Point mutations in a minibinder against a Sulfolobaceae NADH:ubiquinone oxidoreductase-like 20 kDa subunit domain-containing protein

Target sequence: MDYCEVLEKVLKSNVVWIEAQSCSGESVSILKSGCKALDEMFFQSSPFKIFSLMCAEKSGLEYLKDVLSQEDFILVIEGAIPKDERLCYVGDMTCNELIMRLSQKAKAIIAVGSCAVNGGIIRELGYMGVREFLGKPVYEVPGCPASDKMMIAMIYQALAGGKP

Starting binder, 92 residues: GFLSKDGSKDKLKEFADMAKEFAKKMAKKNGKNEKLANTAIDAINIFLSDDDDDDDVDAEDIFAFLLNLLKSVAKDNDDDEEEFQEIADAFF

Predicted starting complex, target first:
């Protein structure tokens, strides 16, 4: 199968993508793939969902309700997690608590980009990667920005039930 | 490191071809491995089929990524983990 065929399968799958503190734009990289299937899937209902913690267009409670209602999904985390949880809230829940709850429900967890892997360029500002935050192994796709081919390939493998 | 950056494209392709053959072997062994192996083969083929964007990605990162894919296939069976280690050792 080629990249666009794999991307189509990923976009038809139940994926929750969390945009935490990131300056590299991994989710944008996927959206700019140039695949015809992506254009069509974006205008149709898709179980692949992106939640930005840095852009709250919904109310905090409505956002939390939507995100926490997701079931049977692969969790993708873009961006770094603050060691001081007081730096990020969605409603009255810290971003750290939200990510922890999602991680406990997810079928697999994928950290994409250097910020999510090890804190990246903001590590010195008190940010950490997903593995450090959760205290357990996760899939990791390095890069600043991470390669769209690597990210999609890793999600595709996680959907098949591989272990990190 | 792994394959050096100065010769890495040819070595990376050789490793990806070996990784694909390992995954095909796992697909033949039993049905539980078949899905994991086929998804790994599809993932590896993404990197073998197209030259328009791979120049921006470090070859070392691609190599590490391919090793992780093979590891995920091998973790389903202890004997397969030993065979995976032999393949990885061939490129170190």
């Amino acid at each position: 199968m080629d990249y666009c065929e794999v991307l189509e399968k990923v976009l038809k799958s139940n994926v929750v993508w969390i945009e935490a503190q990131s300056c590299s734009g991994e989710s944008v990289s996927i959206l700019k793939s140039g695949c015809k299937a992506l254009d069509e899937m974006f205008f149709q209902s898709s179980p692949f969902k992106i939640f930005s913690l840095m852009c709250a267009e919904k109310s905090g409670l409505e956002y939390l309700k939507d995100v926490l209602s997701q079931e049977d999904f692969i969790l993708v985390i873009e961006g770094a997690i603050p060691k001081d949880e007081r730096l990020c809230y969605v409603g009255d829940m810290t971003c750290n608590e939200l990510i922890m709850r999602l991680s406990q429900k997810a079928k697999a967890i994928i950290a994409v980009g250097s910020c999510a892997v090890n804190g990246g360029i903001i590590r010195e500002l008190g940010y950490m990667g997903v593995r450090e935050f959760l205290g357990k192994p996760v899939y990791e796709v390095p890069g600043c920005p991470a390669s769209d081919k690597m990210m999609i390939a890793m999600i595709y493998q996680a959907l098949a039930g591989g272990k990190p | 490191g792994f394959l050096s950056k100065d010769g890495s494209k040819d070595k990376l392709k050789e490793f990806a071809d070996m990784a694909k053959e390992f995954a095909k072997k796992m697909a033949k062994k039993n049905g539980k491995n078949e899905k994991l192996a086929n998804t790994a083969i599809d993932a590896i083929n993404i990197f073998l089929s197209d030259d328009d964007d791979d120049d921006d990605v470090d070859a070392e990162d691609i190599f590490a990524f391919l090793l992780n894919l093979l590891k995920s296939v091998a973790k389903d069976n202890d004997d397969d983990e030993e065979e995976f280690q032999e393949i990885a050792d061939a490129f170190f």

The site centres on a target helix bearing Lys149, Met150, Ala153, Met154, Tyr156, Gln157 and Ala160, flanked by the target's N-terminal residues, a strand around Glu140 and the C-terminal tail. The binder approaches mainly with its second and third helices. All structures and binding effects described here are computed, not measured. Each candidate is made from, and compared with, the reference, meaning the best design so far.

1. With T39A and K75Q, predicted recognition of the target improves. In the binder's second helix, Thr39 lies against target Tyr156 and Ala160, whereas the smaller Ala39 meets Tyr156 and Gln157. Binder loop residue 75 loses its hydrogen bond to the target's tail and only grazes Lys163, while binder Asp42 gains a bond to the backbone of target Met1. Closer helix packing or the removal of a charge near Lys163 could be responsible. Both mutations enter the reference.

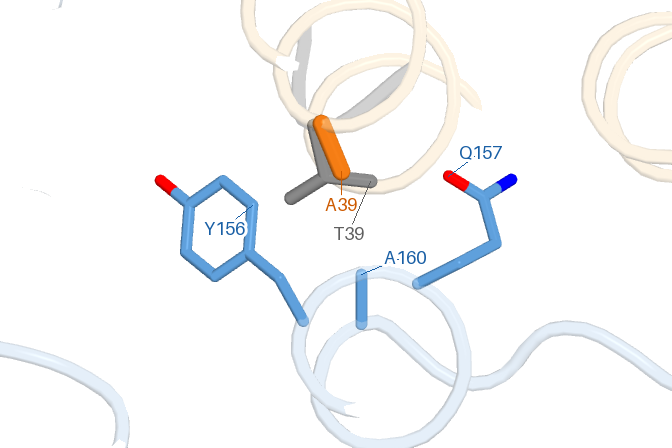
T39A beside target Tyr156, Gln157 and Ala160, with the old side chain gray, the new one orange and target residues blue. Each close-up shows one of several predicted models, with close polar atoms joined by dashes; the text goes by what most predictions agree on, which may be fewer bonds.

2. The L69F variant's computed affinity is about the same as that of the reference. In the third helix, Leu69 touches target Gln157 and bonds to it through the backbone. Phe69 lacks that bond but also reaches Ala153 and Met154. Binder Ala40 and Ile62 lose contacts, perhaps offsetting the added packing. Leucine stays.

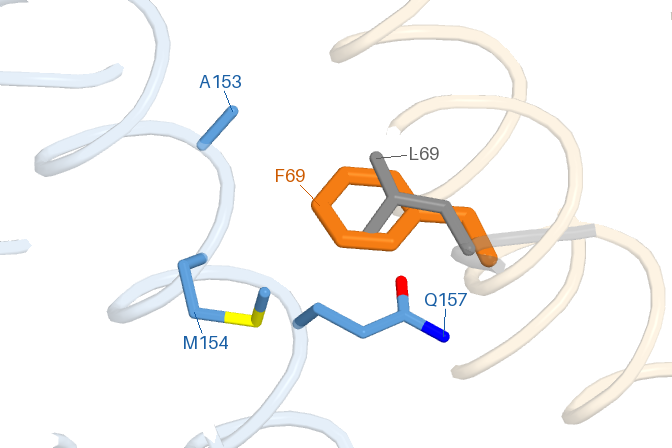
L69F with target Ala153, Met154 and Gln157.

3. The candidate carrying A40V and D51I performs far worse in the prediction and has no reliable placement on the target. Binder Ala40 makes a backbone hydrogen bond to target Gln157, so a branched valine may crowd a close approach. Asp51 sits in a binder loop without lasting target contact, but its replacement could also contribute.

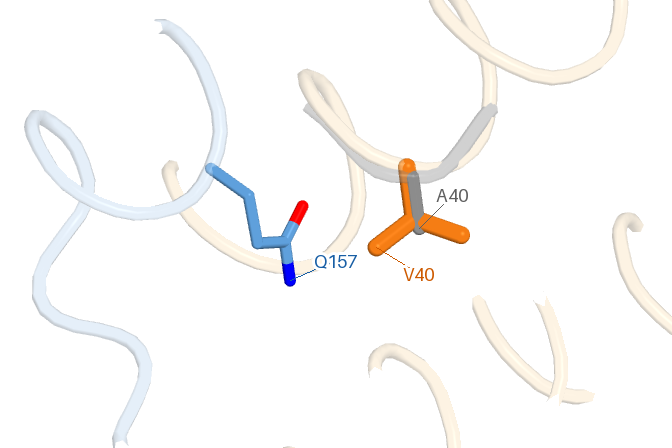
A40V, overlaid on the reference pose, with target Gln157.

4. The modelled effect of D42S and F65Y is reduced engagement. Binder Asp42 hydrogen-bonds to target Met1 and Tyr156; Ser42 merely touches Tyr156. In the third helix, Tyr65 keeps the phenylalanine's contacts with target Met150, Ala153 and Met154 and adds bonds to Gln157 and the Ala153 backbone. These apparently fail to make up for the losses, which extend to binder Ala39, Ala40 and Ile62.

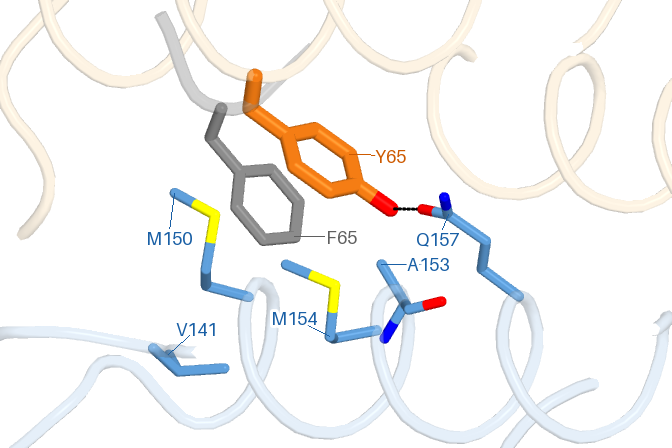
F65Y among target Val141, Met150, Ala153, Met154 and Gln157.

5. Together, L36E and D51S weaken predicted binding. Leu36, in the second helix, covers target Ala160, Gly161 and Gly162. Glu36 gives up Ala160 and forms hydrogen bonds to Gln157 and Gly162, but its charge may suit this small, uncharged patch poorly. Position 51 stays away from the target. Binder Asp54 gains a salt bridge to target Lys149, while Asp42 loses its bond to Met1.

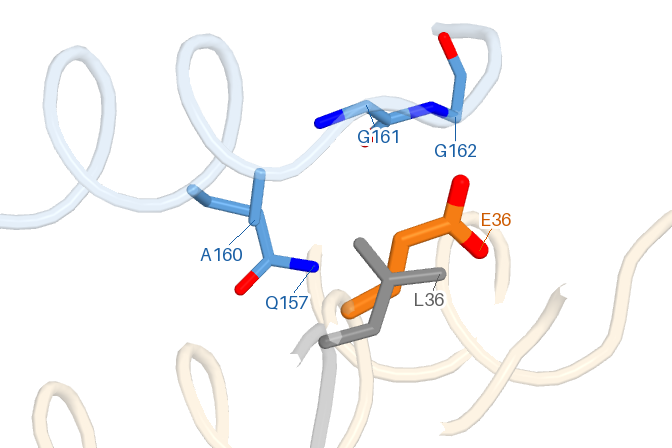
L36E with target Gln157, Ala160, Gly161 and Gly162.

6. The pair I46R and V57I amounts to a large predicted loss, leaving the binding pose uncertain. Ile46, in the second helix, nestles against target Tyr3, Val6 and Lys149. Arginine would bring a long cation into a largely nonpolar spot beside a lysine. That seems the likelier cause, although enlarging binder loop residue Val57, which touches target Met150, may also matter.

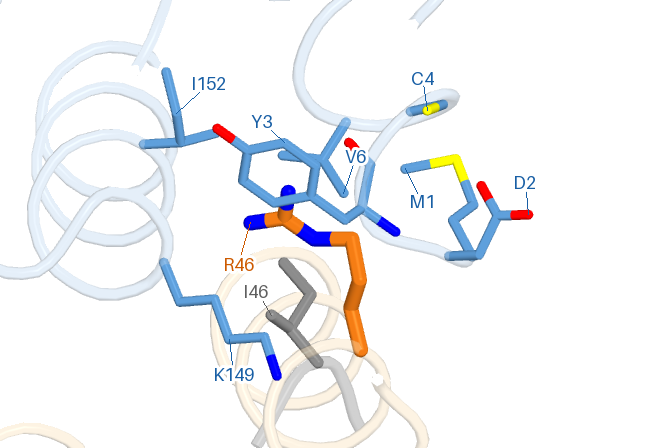
I46R, overlaid on the reference pose, near target Tyr3, Val6 and Lys149.

7. When D42E and F47H are made, computed recognition deteriorates sharply and no dependable complex emerges. A longer acid at binder position 42 may miss the bonds to target Met1 and Tyr156. Histidine also changes the second-helix ring that rests on target Lys149 and Met150. The two effects cannot be separated.

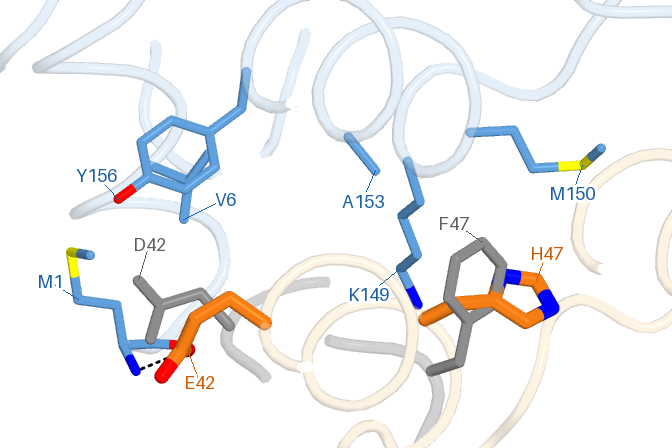
D42E and F47H with target Met1, Lys149, Met150 and Tyr156.

8. The L36R variant's predicted affinity is lower than that of the reference. Arg36 touches the same target residues as leucine, Ala160, Gly161 and Gly162, and binder Asp61 gains contact with target Pro142, so the contacts do not explain the decline. Taken with candidate 5, it suggests that this patch prefers an uncharged side chain.

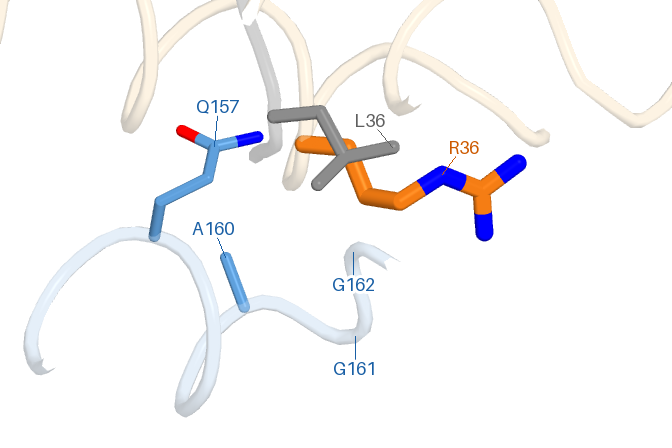
L36R with target Gln157, Ala160, Gly161 and Gly162.

9. With D51T and F65Y, the modelled binder performs far worse. Thr51, like the aspartate, makes no stable target contact. Tyr65 retains the ring's packing and bonds to the backbone of target Ala153 and Met154, but binder Ile62 leaves Met150 and Ser72 trades target Gln157 for the Lys163 backbone. Both Tyr65 candidates lose ground, hinting that accommodating the hydroxyl displaces the third helix, although neither isolates it.

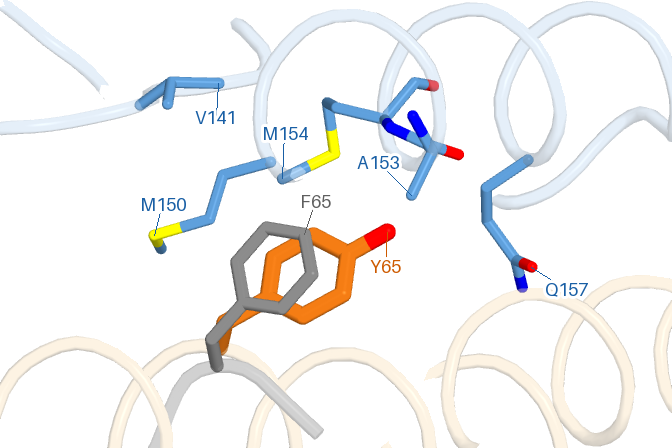
F65Y among target Val141, Met150, Ala153, Met154 and Gln157.

10. The computed effect of N45Q and F65K is greatly reduced engagement, with no trustworthy pose. Asn45, in the second helix, only brushes target Met1. Lys65 would place a charge where phenylalanine covers target Met150, Ala153 and Met154. Burying that charge is a plausible cost, but Gln45 may share responsibility.

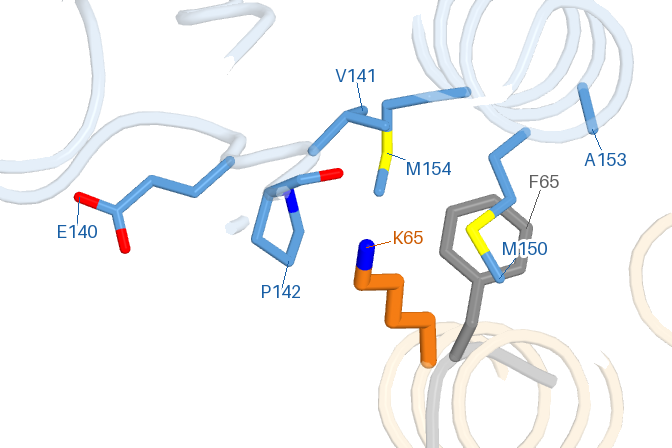
F65K, overlaid on the reference pose, near target Met150, Ala153 and Met154.

11. Alone, N45F severely weakens predicted binding, and the binder has no well-defined position. The asparagine's faint contact with target Met1 does not account for so large an effect. A bulky ring may crowd the target's N-terminus or disturb the binder itself.

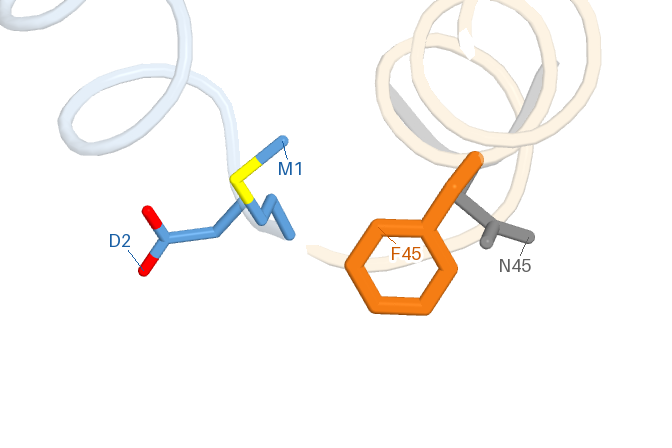
N45F beside target Met1 and Asp2.

12. The combination of K35L and L36Y is a major loss in the prediction, again without a credible pose. Both original binder residues lean on target Ala160, and Leu36 also covers Gly161 and Gly162. Tyrosine may be too large for this shallow surface, while Leu35 removes a charge that could help the binder's helix.

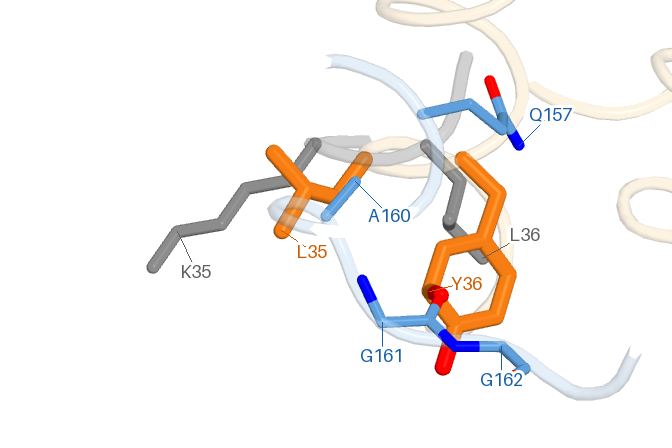
K35L and L36Y with target Gln157, Ala160, Gly161 and Gly162.

13. Once F65V and N68Q are introduced, predicted recognition improves. Val65 keeps target Met150 and Met154, releases Ala153 and picks up Val141. One turn along the third helix, Asn68 has no persistent contact, but the longer Gln68 reaches target Tyr139, Glu140 and Met154 and bonds to the Glu140 backbone. The smaller hydrophobe and longer amide may jointly seat this helix against the target strand, outweighing the lost bond between binder Asp42 and target Tyr156. Both are carried forward.

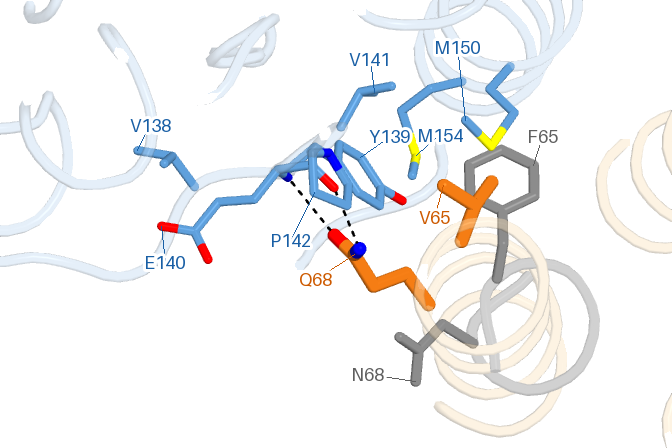
F65V and N68Q with target Tyr139, Glu140, Val141, Met150 and Met154.

14. The variant with D56E and L69I has a higher computed affinity than the reference. Binder loop position 56 has no regular target contact with either acid. Leu69 now touches target Met154 and Gln157, and Ile69 adds Ala153. Binder Val57 also meets target Met150, and Gln75 bonds to the Gly161 backbone. Phe69 reached the same three residues without benefit in an earlier background, so any contribution from isoleucine may depend on its shape or its new neighbours. Both mutations are kept.

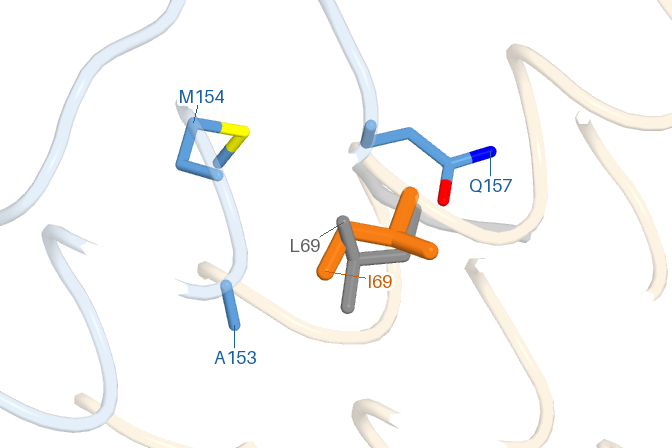
L69I with target Ala153, Met154 and Gln157.

15. The candidate combining F47R and D61E performs far worse in the model. Phe47 spans target Lys149, Met150 and Ala153, whereas Arg47 touches only Met150. In the third helix, Asp61 meets target Pro142 and Met150, but Glu61 retains only Pro142. Binder Ala39, Ile46 and Val57 also shed contacts. This pair alone cannot show which mutation is costly.

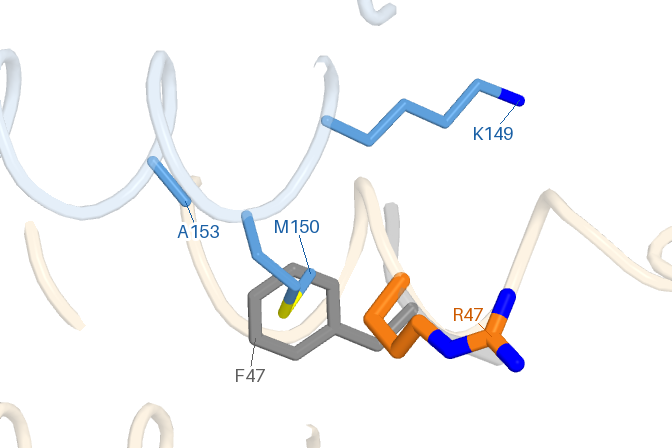
F47R with target Lys149, Met150 and Ala153.

16. The predicted effect of F47R alone is improved engagement. Arg47 gives up the ring's packing and scarcely reaches target Met150. However, binder Asp50 now forms a salt bridge with target Lys149, and Ile62 settles on Met150 as Val57 and Asp61 leave it. The benefit therefore seems indirect. The comparison also implicates D61E in the preceding decline, at least alongside Arg47. F47R is retained.

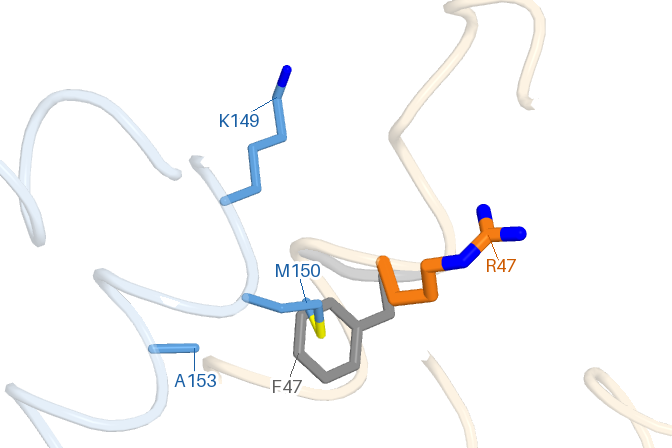
F47R with target Lys149, Met150 and Ala153.

Candidate 16 is the best design overall, carrying T39A, F47R, D56E, F65V, N68Q, L69I and K75Q. It is predicted to bind far better than the starting design, with a confidently modelled interface.

Final sequence: GFLSKDGSKDKLKEFADMAKEFAKKMAKKNGKNEKLANAAIDAINIRLSDDDDDDEVDAEDIFAVLLQILKSVAQDNDDDEEEFQEIADAFF

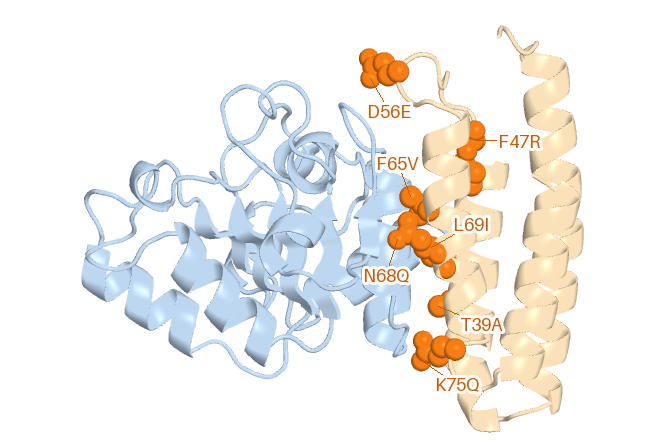
The final complex, with the target pale blue, the binder pale orange and side chains that differ from the start as orange spheres.

The predictions favor aliphatic side chains over the target's nonpolar face: binder Ile62, Val65, Leu66 and Ile69 around target Met150, Ala153 and Met154, Ile46 against Tyr3 and Val6, and Leu36 over Ala160 and Gly161. Small residues at binder positions 39 and 40 appear to suit the close approach to target Tyr156 and Gln157.

Around that core, the preferred design offers polar partners: binder Gln68 for the backbone of target Glu140, Asp42 for that of Met1, Ser72 for Gln157, Gln75 for the tail and Asp50 for Lys149. With Asp61 retained, binder position 47 does better as arginine than as phenylalanine.

The clearest changes to avoid in the binder are arginine at 36, phenylalanine at 45 and glutamate at 61 alongside Arg47. Valine at 40, arginine at 46, tyrosine or lysine at 65, and replacements of Asp42 or Asp51 are also suspect, although they appear only in pairs. Extra hydrogen bonds or contacts do not by themselves ensure better predicted binding.